The binder covered a mostly helical surface of the ribosome-associated translation inhibitor RaiA from a Dependentiae bacterium. This surface comprised a loop and the helix following it near the N terminus, together with the start of a later helix, and it presented nonpolar and aromatic side chains bordered by charged ones. All structures and binding outcomes described here came from computation, and none was measured.

Target sequence: MQKRIVYKGMESTPVLEEFANKHLEKVEKLLDPQRTPIVIDLVLENAAVHSHHKVTLSLKTPEYNLIASHEGPEMYQEIDRVTDKMVREIRRAKERLDSIHKGKNDN

Starting design, a 92-residue minibinder: MAERIFRALERGDISDREIVDFLDELLRRGNDDEFVAARLMDAVYRAVRRSPGGDALARAIERLQYSFVAGRIDPRQVFRRLRELYQRAARQ

Predicted starting complex, target first:
Amino acid sequence: MQKRIVYKGMESTPVLEEFANKHLEKVEKLLDPQRTPIVIDLVLENAAVHSHHKVTLSLKTPEYNLIASHEGPEMYQEIDRVTDKMVREIRRAKERLDSIHKGKNDN
Amino acid sequence: MAERIFRALERGDISDREIVDFLDELLRRGNDDEFVAARLMDAVYRAVRRSPGGDALARAIERLQYSFVAGRIDPRQVFRRLRELYQRAARQ
């Protein structure tokens, strides 16, 4: 697994990094660790205008190529929202794969 | 609930007295929320770093952050230590 947290327009702190890693665990739990490569990129950006943060989460695996983002005034809230959104995207993708495996004919 | 304090920290529109009062309220209510503790340490760290002469306090807060992520202190200990740091800085 390759996991990277990128900070743009801001410095990391120990608590921000720990908070981000804890929330990424929600995404990691949904992945098969044997289906490699697994690439997770989380970008935490403080925009030029203060009180505005953008969080972008990218997931690339053999099964998934997904991206989620959120913007708002509170970095910690945006991390939580983005990781929850990625969880929903993964579940939606799994449902599509399950439909294919139920033997539906490709029309 | 705490959004007014966090916004005031972000803008630099908050006094040391207001920060101490907020910490006292968190302790009085028995707050032990890891999210609140982490967010508050980060907000005060960034605010203090911008202040002239804030380097010593910023370093003390950073040490507190390391202790917290290492699991050596819990959120209530974070609030107590932050209050102590602000009270000590006011005495100087």
């Amino acid at each position: 697994m390759q996991k990277r947290i990128v900070y743009k327009g801001m410095e990391s702190t120990p608590v921000l990094e720990e908070f981000a890693n804890k929330h990424l665990e929600k995404v990691e739990k949904l992945l098969d660790p044997q289906r490699t490569p697994i690439v997770i990129d989380l970008v935490l950006e403080n925009a030029a205008v203060h009180s505005h943060h953008k969080v972008t989460l990218s997931l690339k695996t053999p099964e998934y190529n997904l991206i989620a983002s959120h913007e708002g005034p509170e970095m910690y809230q945006e991390i939580d929202r983005v990781t929850d959104k990625m969880v929903r995207e993964i579940r939606r993708a799994k449902e599509r794969l399950d439909s294919i495996h139920k033997g539906k004919n490709d029309n | 609930m705490a959004e007014r304090i966090f916004r005031a920290l972000e803008r630099g529109d908050i006094s040391d007295r207001e920060i101490v009062d907020f910490l006292d309220e968190l302790l009085r209510r028995g707050n032990d929320d890891e999210f609140v503790a982490a967010r508050l340490m980060d907000a005060v760290y960034r605010a203090v770093r911008r202040s002239p002469g804030g380097d010593a306090l910023a370093r003390a807060i950073e040490r507190l952050q390391y202790s917290f992520v290492a699991g050596r202190i819990d959120p209530r200990q974070v609030f107590r230590r932050l209050r102590e740091l602000y009270q000590r800085a006011a005495r100087q």

In the starting model, binder helix 3 ran from target K22, past F19, E74 and Y76, to the target loop containing E11 and T13. Binder helix 4 lay against target P14, V15 and E18. Each variant was made from, and compared with, the best design at that point, called the parent. Below, target residues are identified as such, and all others belong to the binder.

The first variant combined R39Y and D42T in helix 3. R39 had formed a salt bridge with target E74 and rested against target Y76, while D42 had hydrogen-bonded to target T13 and also touched that tyrosine. The pair was predicted to be deleterious, and the starting design remained the parent. The variant could not be placed reliably on the target. Tyrosine lacks the charge to pair with a glutamate, and threonine is a weaker hydrogen-bond acceptor than aspartate, so either edit could have been responsible.

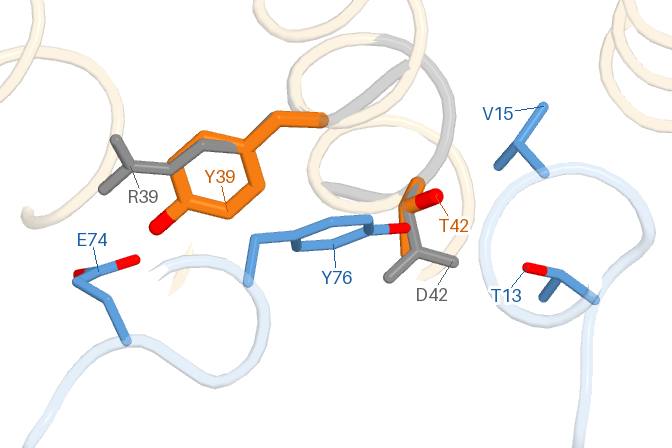
R39Y and D42T overlaid on the parent's pose near target T13, V15, E74 and Y76, with old side chains in gray, new ones in orange and target residues in blue. Throughout, dashed lines are the polar contacts of just the one model drawn; the discussion ignores those that don't recur across predictions.

E62K in helix 4 was paired with P75I in helix 5, at two positions that had made no consistent contact with the target. Predicted affinity was higher, and this variant became the parent. K62 formed a salt bridge with target E11 and lay against target P14, whereas I75 stayed out of the interface. Hydrogen bonds also appeared from E10 to target H53 and from Y45 to target E11. A positive charge plausibly suited the acidic loop better than a negative one, although replacing the proline may also have helped the binder's fold.

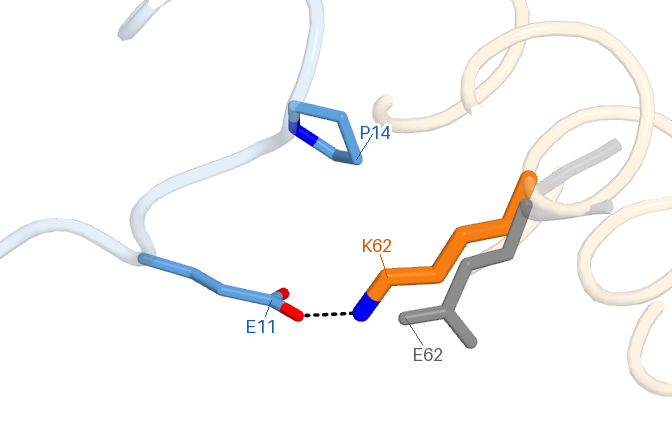
E62K beside target E11 and P14.

The next variant carried A38L in helix 3 and K62E in helix 4. A38 had only grazed target V15 and Y76, and K62 had held the new contacts with target E11 and P14. The variant scored far below the parent and was dropped. No dependable binding mode emerged. Restoring a negative charge near target E11 may have been costly, or the larger leucine may have fitted poorly in this setting; the comparison could not separate the two.

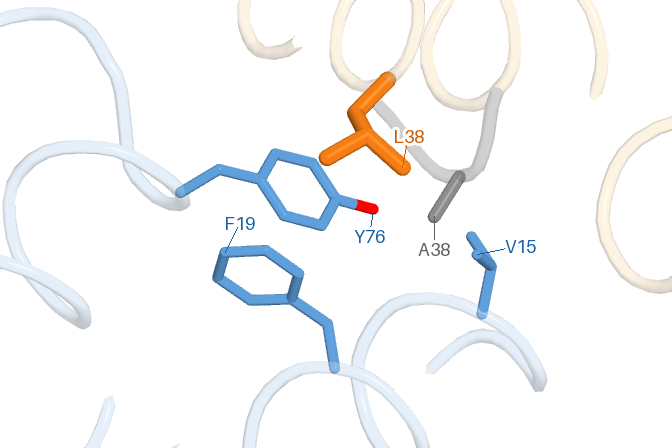
A38L with target V15, F19 and Y76.

R49K and R50E altered adjacent arginines in helix 3. R49 had been in a salt bridge with target E11, and R50 had lacked a regular partner on the target. Together the edits were predicted to be neutral, and the parent was retained. K49 preserved the salt bridge, E50 remained unengaged, and the hydrogen bond from E10 to target H53 disappeared. Position 49 thus seemed able to use either positively charged side chain.

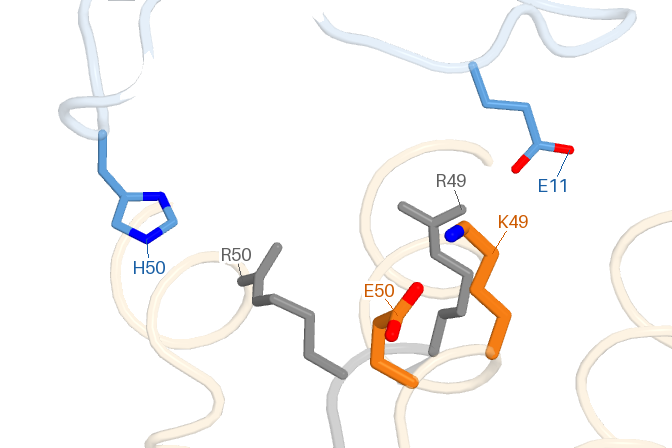
R49K and R50E with target E11 and H50.

E10G in helix 1 was tested with Y45W in helix 3. In the parent, E10 had hydrogen-bonded to target H53, and Y45 had lain across target E11 and T13 while hydrogen-bonding to the former. The combination was predicted to strengthen binding, and both edits were carried forward. G10 made no lasting contact, and W45 covered the same loop residues without the hydrogen bond. The salt bridge between K62 and target E11 was also lost. The broader indole ring may have packed well enough to outweigh these polar losses, but its effect was not isolated from that of the glycine.

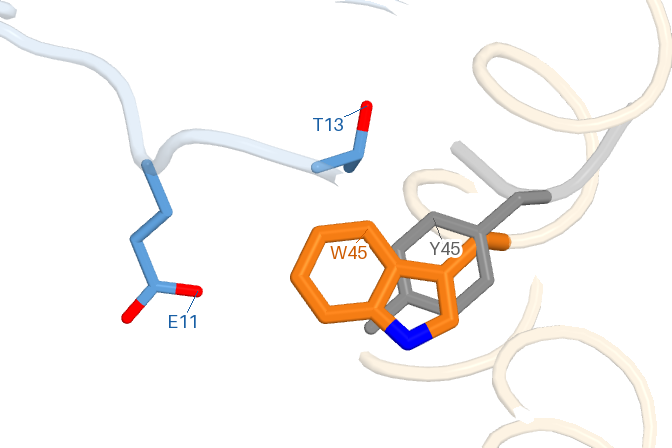
Y45W against target E11 and T13.

W45K and R46Y changed the part of helix 3 facing that loop, where W45 had covered target E11 and T13 and R46 had donated a hydrogen bond to the backbone of target E11. Predicted affinity was much lower, and neither edit was kept. The model gave no trustworthy arrangement of the complex. A flexible lysine offers little of the flat surface of tryptophan, and tyrosine may not reach a backbone carbonyl as arginine does, so the hold on the loop could have suffered at either position.

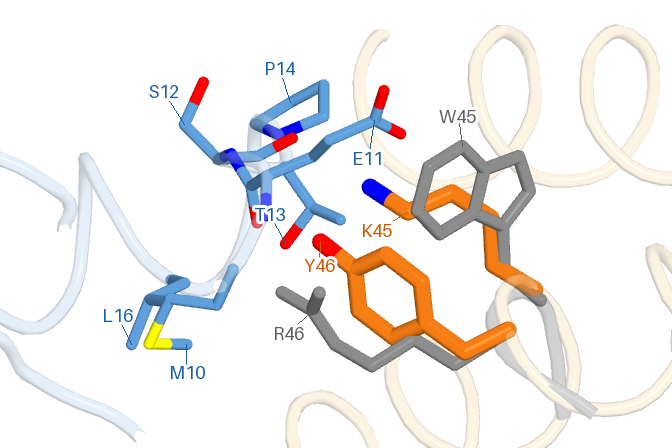
W45K and R46Y overlaid on the parent's pose beside target M10 through P14 and L16.

Another helix 3 variant combined E34D with A38Y. E34 had formed a salt bridge with target K22, and A38 had still been in only marginal contact with target V15 and Y76. These edits were expected to hurt substantially and were discarded. With the variant's placement uncertain, the cause could only be inferred. The shorter aspartate may have fallen short of the lysine, or the rigid tyrosine ring may have exceeded the space around position 38.

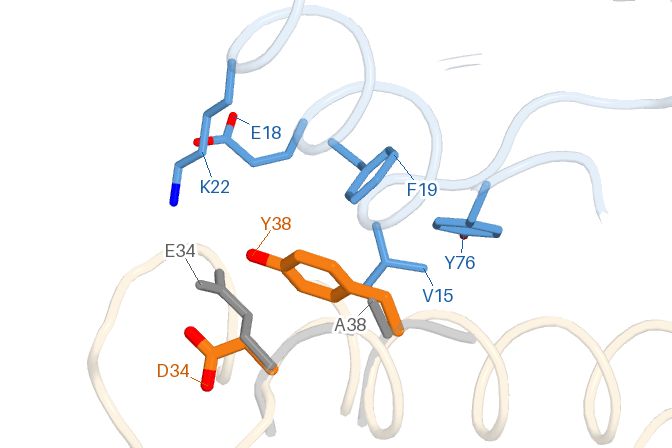
E34D and A38Y overlaid on the parent's pose with target V15, E18, F19, K22 and Y76.

A38L was then made alone, replacing the alanine that had brushed target V15 and Y76. The edit was predicted to be beneficial and gave the new parent. L38 packed against target V15, E18 and F19, probably filling nonpolar space that a methyl group had left open. The surrounding contacts adjusted: E3 gained a hydrogen bond to target Q77, and E34 settled against target K22 while coming near the like-charged target E18. Some packing was lost at D42, Q65 and V69. The result cast suspicion on K62E in the earlier pairing with A38L, although the parent had changed in between.

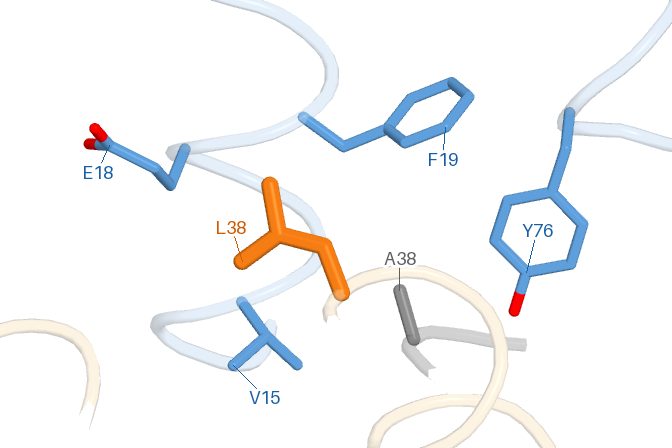
A38L among target V15, E18, F19 and Y76.

Q65M in helix 4 was accompanied by R91A in helix 5. Q65 had touched target V15, and R91 had made no persistent contact. The variant scored about level with the parent and was not adopted. M65 spread across target T13, P14 and V15, while A91 stayed clear of the target. Wider nonpolar contact therefore brought no evident net gain in this pair.

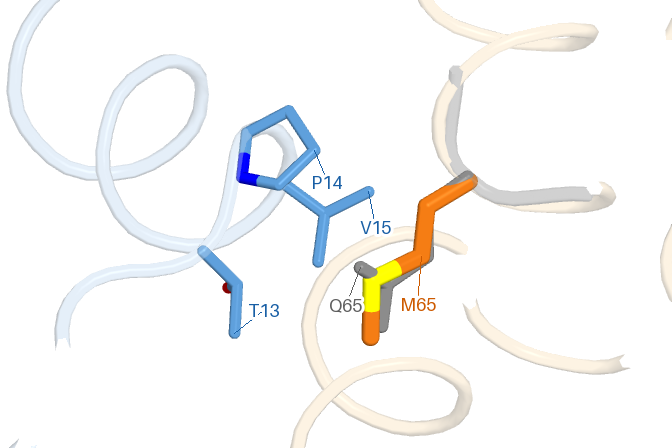
Q65M with target T13, P14 and V15.

E3D in helix 1 and R39G in helix 3 were introduced together. E3 had hydrogen-bonded to target Q77, and R39 had lain against target F19 and Y76 while pairing with target E74. The edits were predicted to weaken binding greatly, so the parent stood. The binder moved on the target, bringing D3, F6 and R7 against target P73 and separating E34 from target K22. G39 scarcely reached target E74 and Y76. Loss of the arginine's charge and long packing surface was a likely cause, consistent with the variant containing R39Y, although neither variant changed position 39 alone. Glycine may also have destabilized the helix.

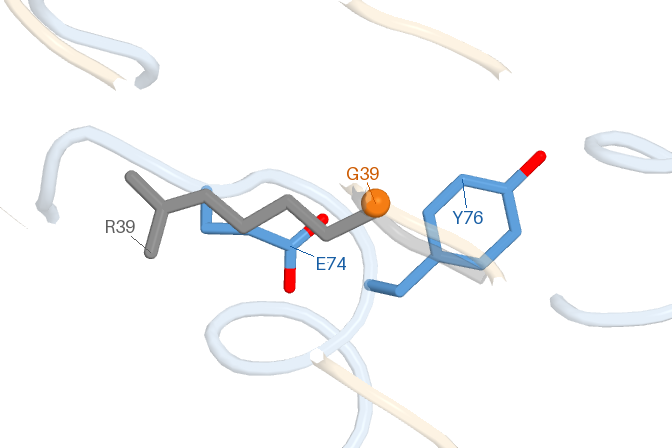
R39G near target E74 and Y76, with the parent superimposed on the variant's pose.

The single edit Y66V replaced a helix 4 tyrosine that had rested on target P14. It was predicted to be strongly deleterious and was not retained. The binder no longer had a well-defined position on the target. Aromatic rings stack favorably against proline, and the short, branched valine probably could not reproduce that contact. Valine is also less well suited to a helix.

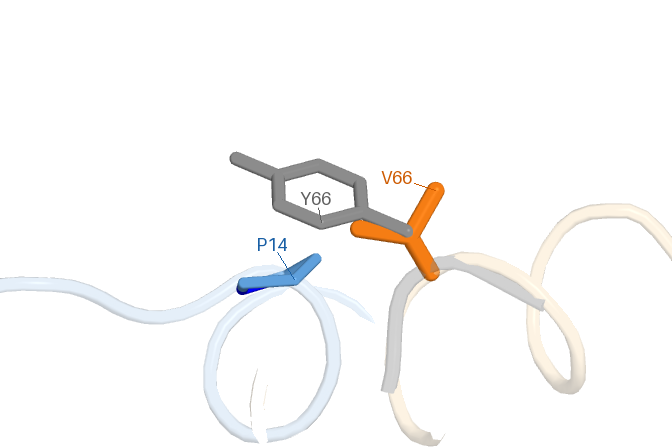
Y66V overlaid on the parent's pose beside target P14.

D42G in helix 3 was combined with Y66F in helix 4. D42 had hydrogen-bonded to target T13 and Y76 and touched target V15, while Y66 had contacted target P14. This variant scored far below the parent, which stayed in place. No reliable complex was obtained. Because phenylalanine preserves the aromatic ring and glycine removes the side chain entirely, D42G was the more likely cause, but a role for the tyrosine hydroxyl could not be excluded.

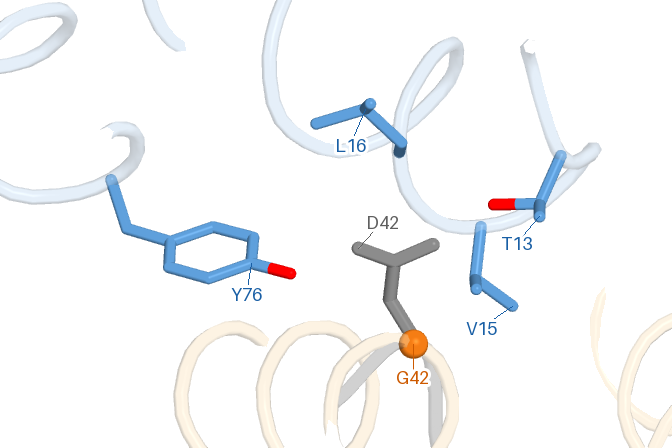
D42G overlaid on the parent's pose with target T13, V15, L16 and Y76.

D42Y, made on its own, put an aromatic ring in place of the aspartate that had linked target T13 and Y76. Predicted affinity fell sharply, and the edit was rejected. The modelling did not settle on a binding mode. Variants with threonine, glycine and tyrosine here had all scored below their parents, suggesting that the site favored a compact carboxylate able to accept hydrogen bonds from both target residues.

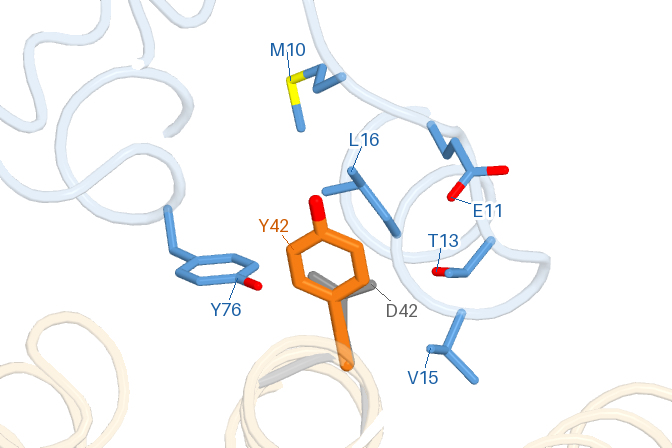
D42Y overlaid on the parent's pose among target M10, E11, T13, V15, L16 and Y76.

R29E in helix 2 and A90I in helix 5 changed residues that had shown no sustained contact with the target. The pair was expected to help, and it passed into the parent. Neither E29 nor I90 engaged the target, so the contacts did not explain the gain. An effect on the binder's own packing or charge distribution was possible.

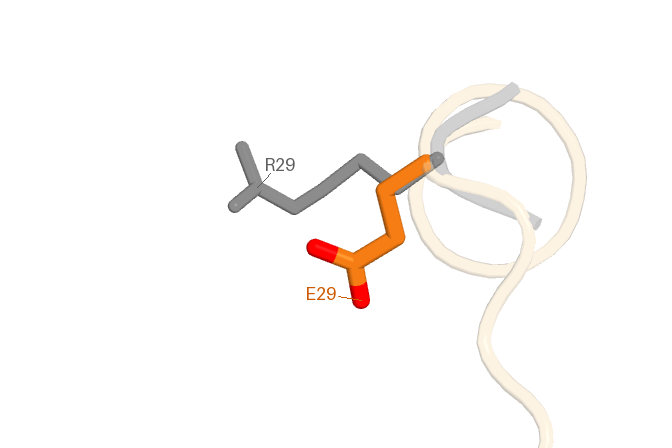
R29E, with no target residue near enough to be shown.

Q65A and Y66V were applied to neighboring helix 4 residues, which had touched target V15 and P14, respectively. They were predicted to weaken binding markedly and were set aside. The binder adopted a different position, in which A65 still met target V15 but V66 lay against target E18. F35 and L38 gained contact with target Y76, while E3 lost its hydrogen bond to target Q77 and E34 its salt bridge to target K22. Together with the result for Y66V alone, this suggested that the ring on target P14 helped to align the whole interface.

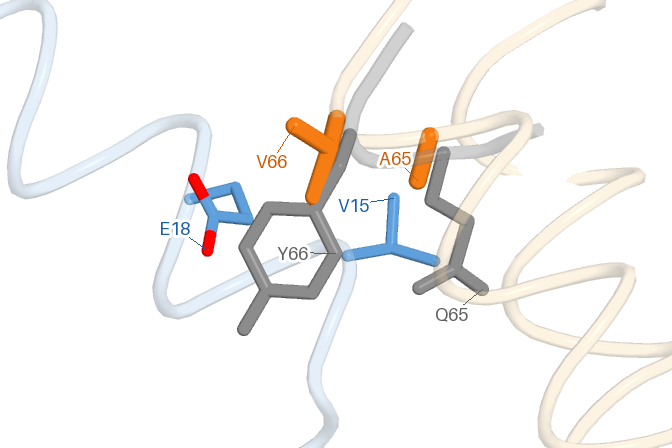
Q65A and Y66V near target V15 and E18, with the parent superimposed on the variant's pose.

I61V shortened a helix 4 side chain that had had no stable contact with the target. Predicted affinity was lower, and isoleucine was kept. V61 likewise stayed out of the interface, leaving no direct explanation in the contacts. The smaller residue may have supported helix 4 less well within the binder.

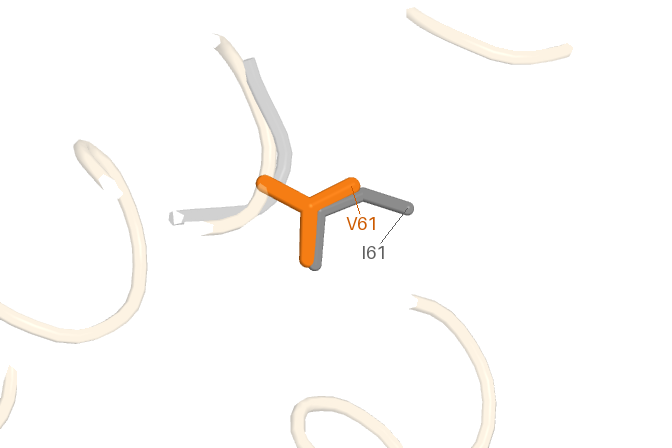
I61V, with no target residue within drawing distance.

F35A and R49Q lay toward opposite ends of helix 3. F35 had nestled against target F19, K22 and H23, and R49 had paired with target E11. The combination was expected to hurt severely and was not carried forward. Its placement on the target was unresolved. Alanine removed a large aromatic surface and glutamine removed a positive charge, so either end of the helix, or both, may have lost its hold.

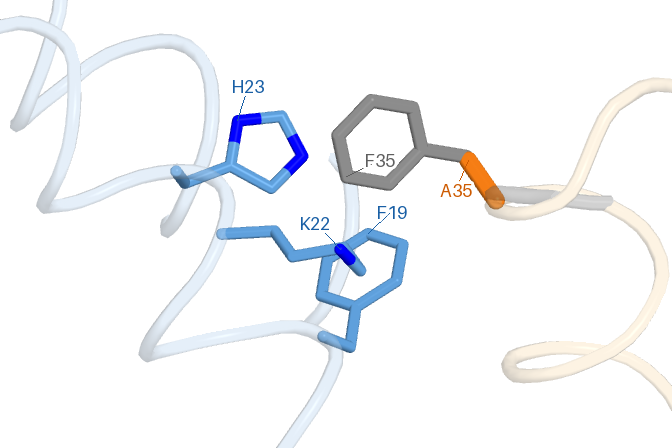
F35A overlaid on the parent's pose with target F19, K22 and H23.

Y66V was also paired with V69I in helix 4, where Y66 had rested on target P14 and V69 on target P14 and V15. The variant scored far below the parent and was discarded. It yielded no credible bound arrangement. Y66V alone had been enough for a large predicted loss, so the result showed only that isoleucine at position 69 did not compensate.

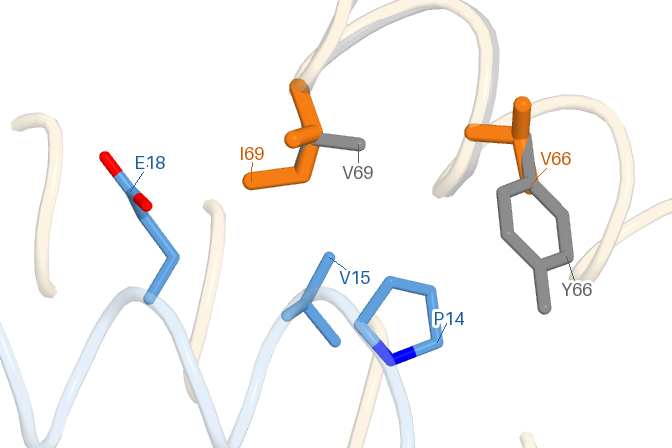
Y66V and V69I overlaid on the parent's pose near target P14, V15 and E18.

The best design overall was the parent established by R29E and A90I, which also carried E10G, A38L, Y45W, E62K and P75I. It scored far above the starting design, and its interface was modelled with confidence.

Final sequence: MAERIFRALGRGDISDREIVDFLDELLREGNDDEFVALRLMDAVWRAVRRSPGGDALARAIKRLQYSFVAGRIDIRQVFRRLRELYQRAIRQ

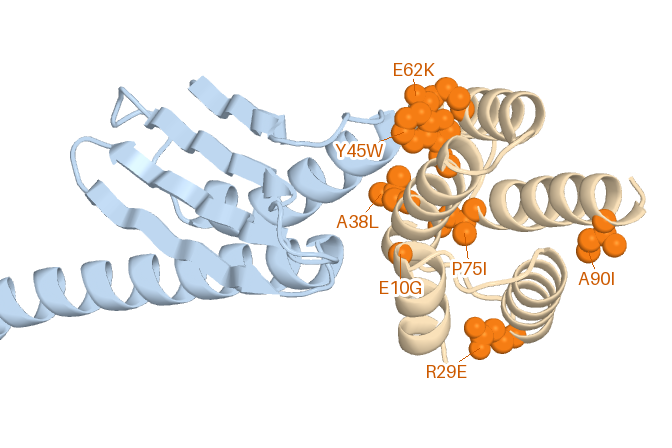
The whole final complex, with the target in pale blue, the binder in pale orange and side chains that differ from the starting design as orange spheres.

Taken together, the predictions favored a binder whose helices 3 and 4 covered the nonpolar patch at target P14, V15 and F19. Single edits gave the clearest support for leucine over alanine at position 38, for tyrosine over valine at position 66 against target P14, and for aspartate over tyrosine at position 42 between target T13 and Y76. Paired edits pointed less directly to aromatic residues at position 35, against target F19 and H23, and at position 45, where tryptophan covered the loop. Around this center, the favored designs matched the target's charges, with E34 facing target K22, R39 facing target E74, and arginine or lysine at position 49 facing target E11, whose backbone was held by R46.

The predictions disfavored variants that removed the rings at positions 35, 45 or 66, replaced D42 or R39, or put tyrosine at position 38 alongside a shorter acid at 34. Returning a negative charge to position 62 was also suspect. Positions without direct contacts could not be assumed neutral, since even shortening I61 lowered predicted affinity.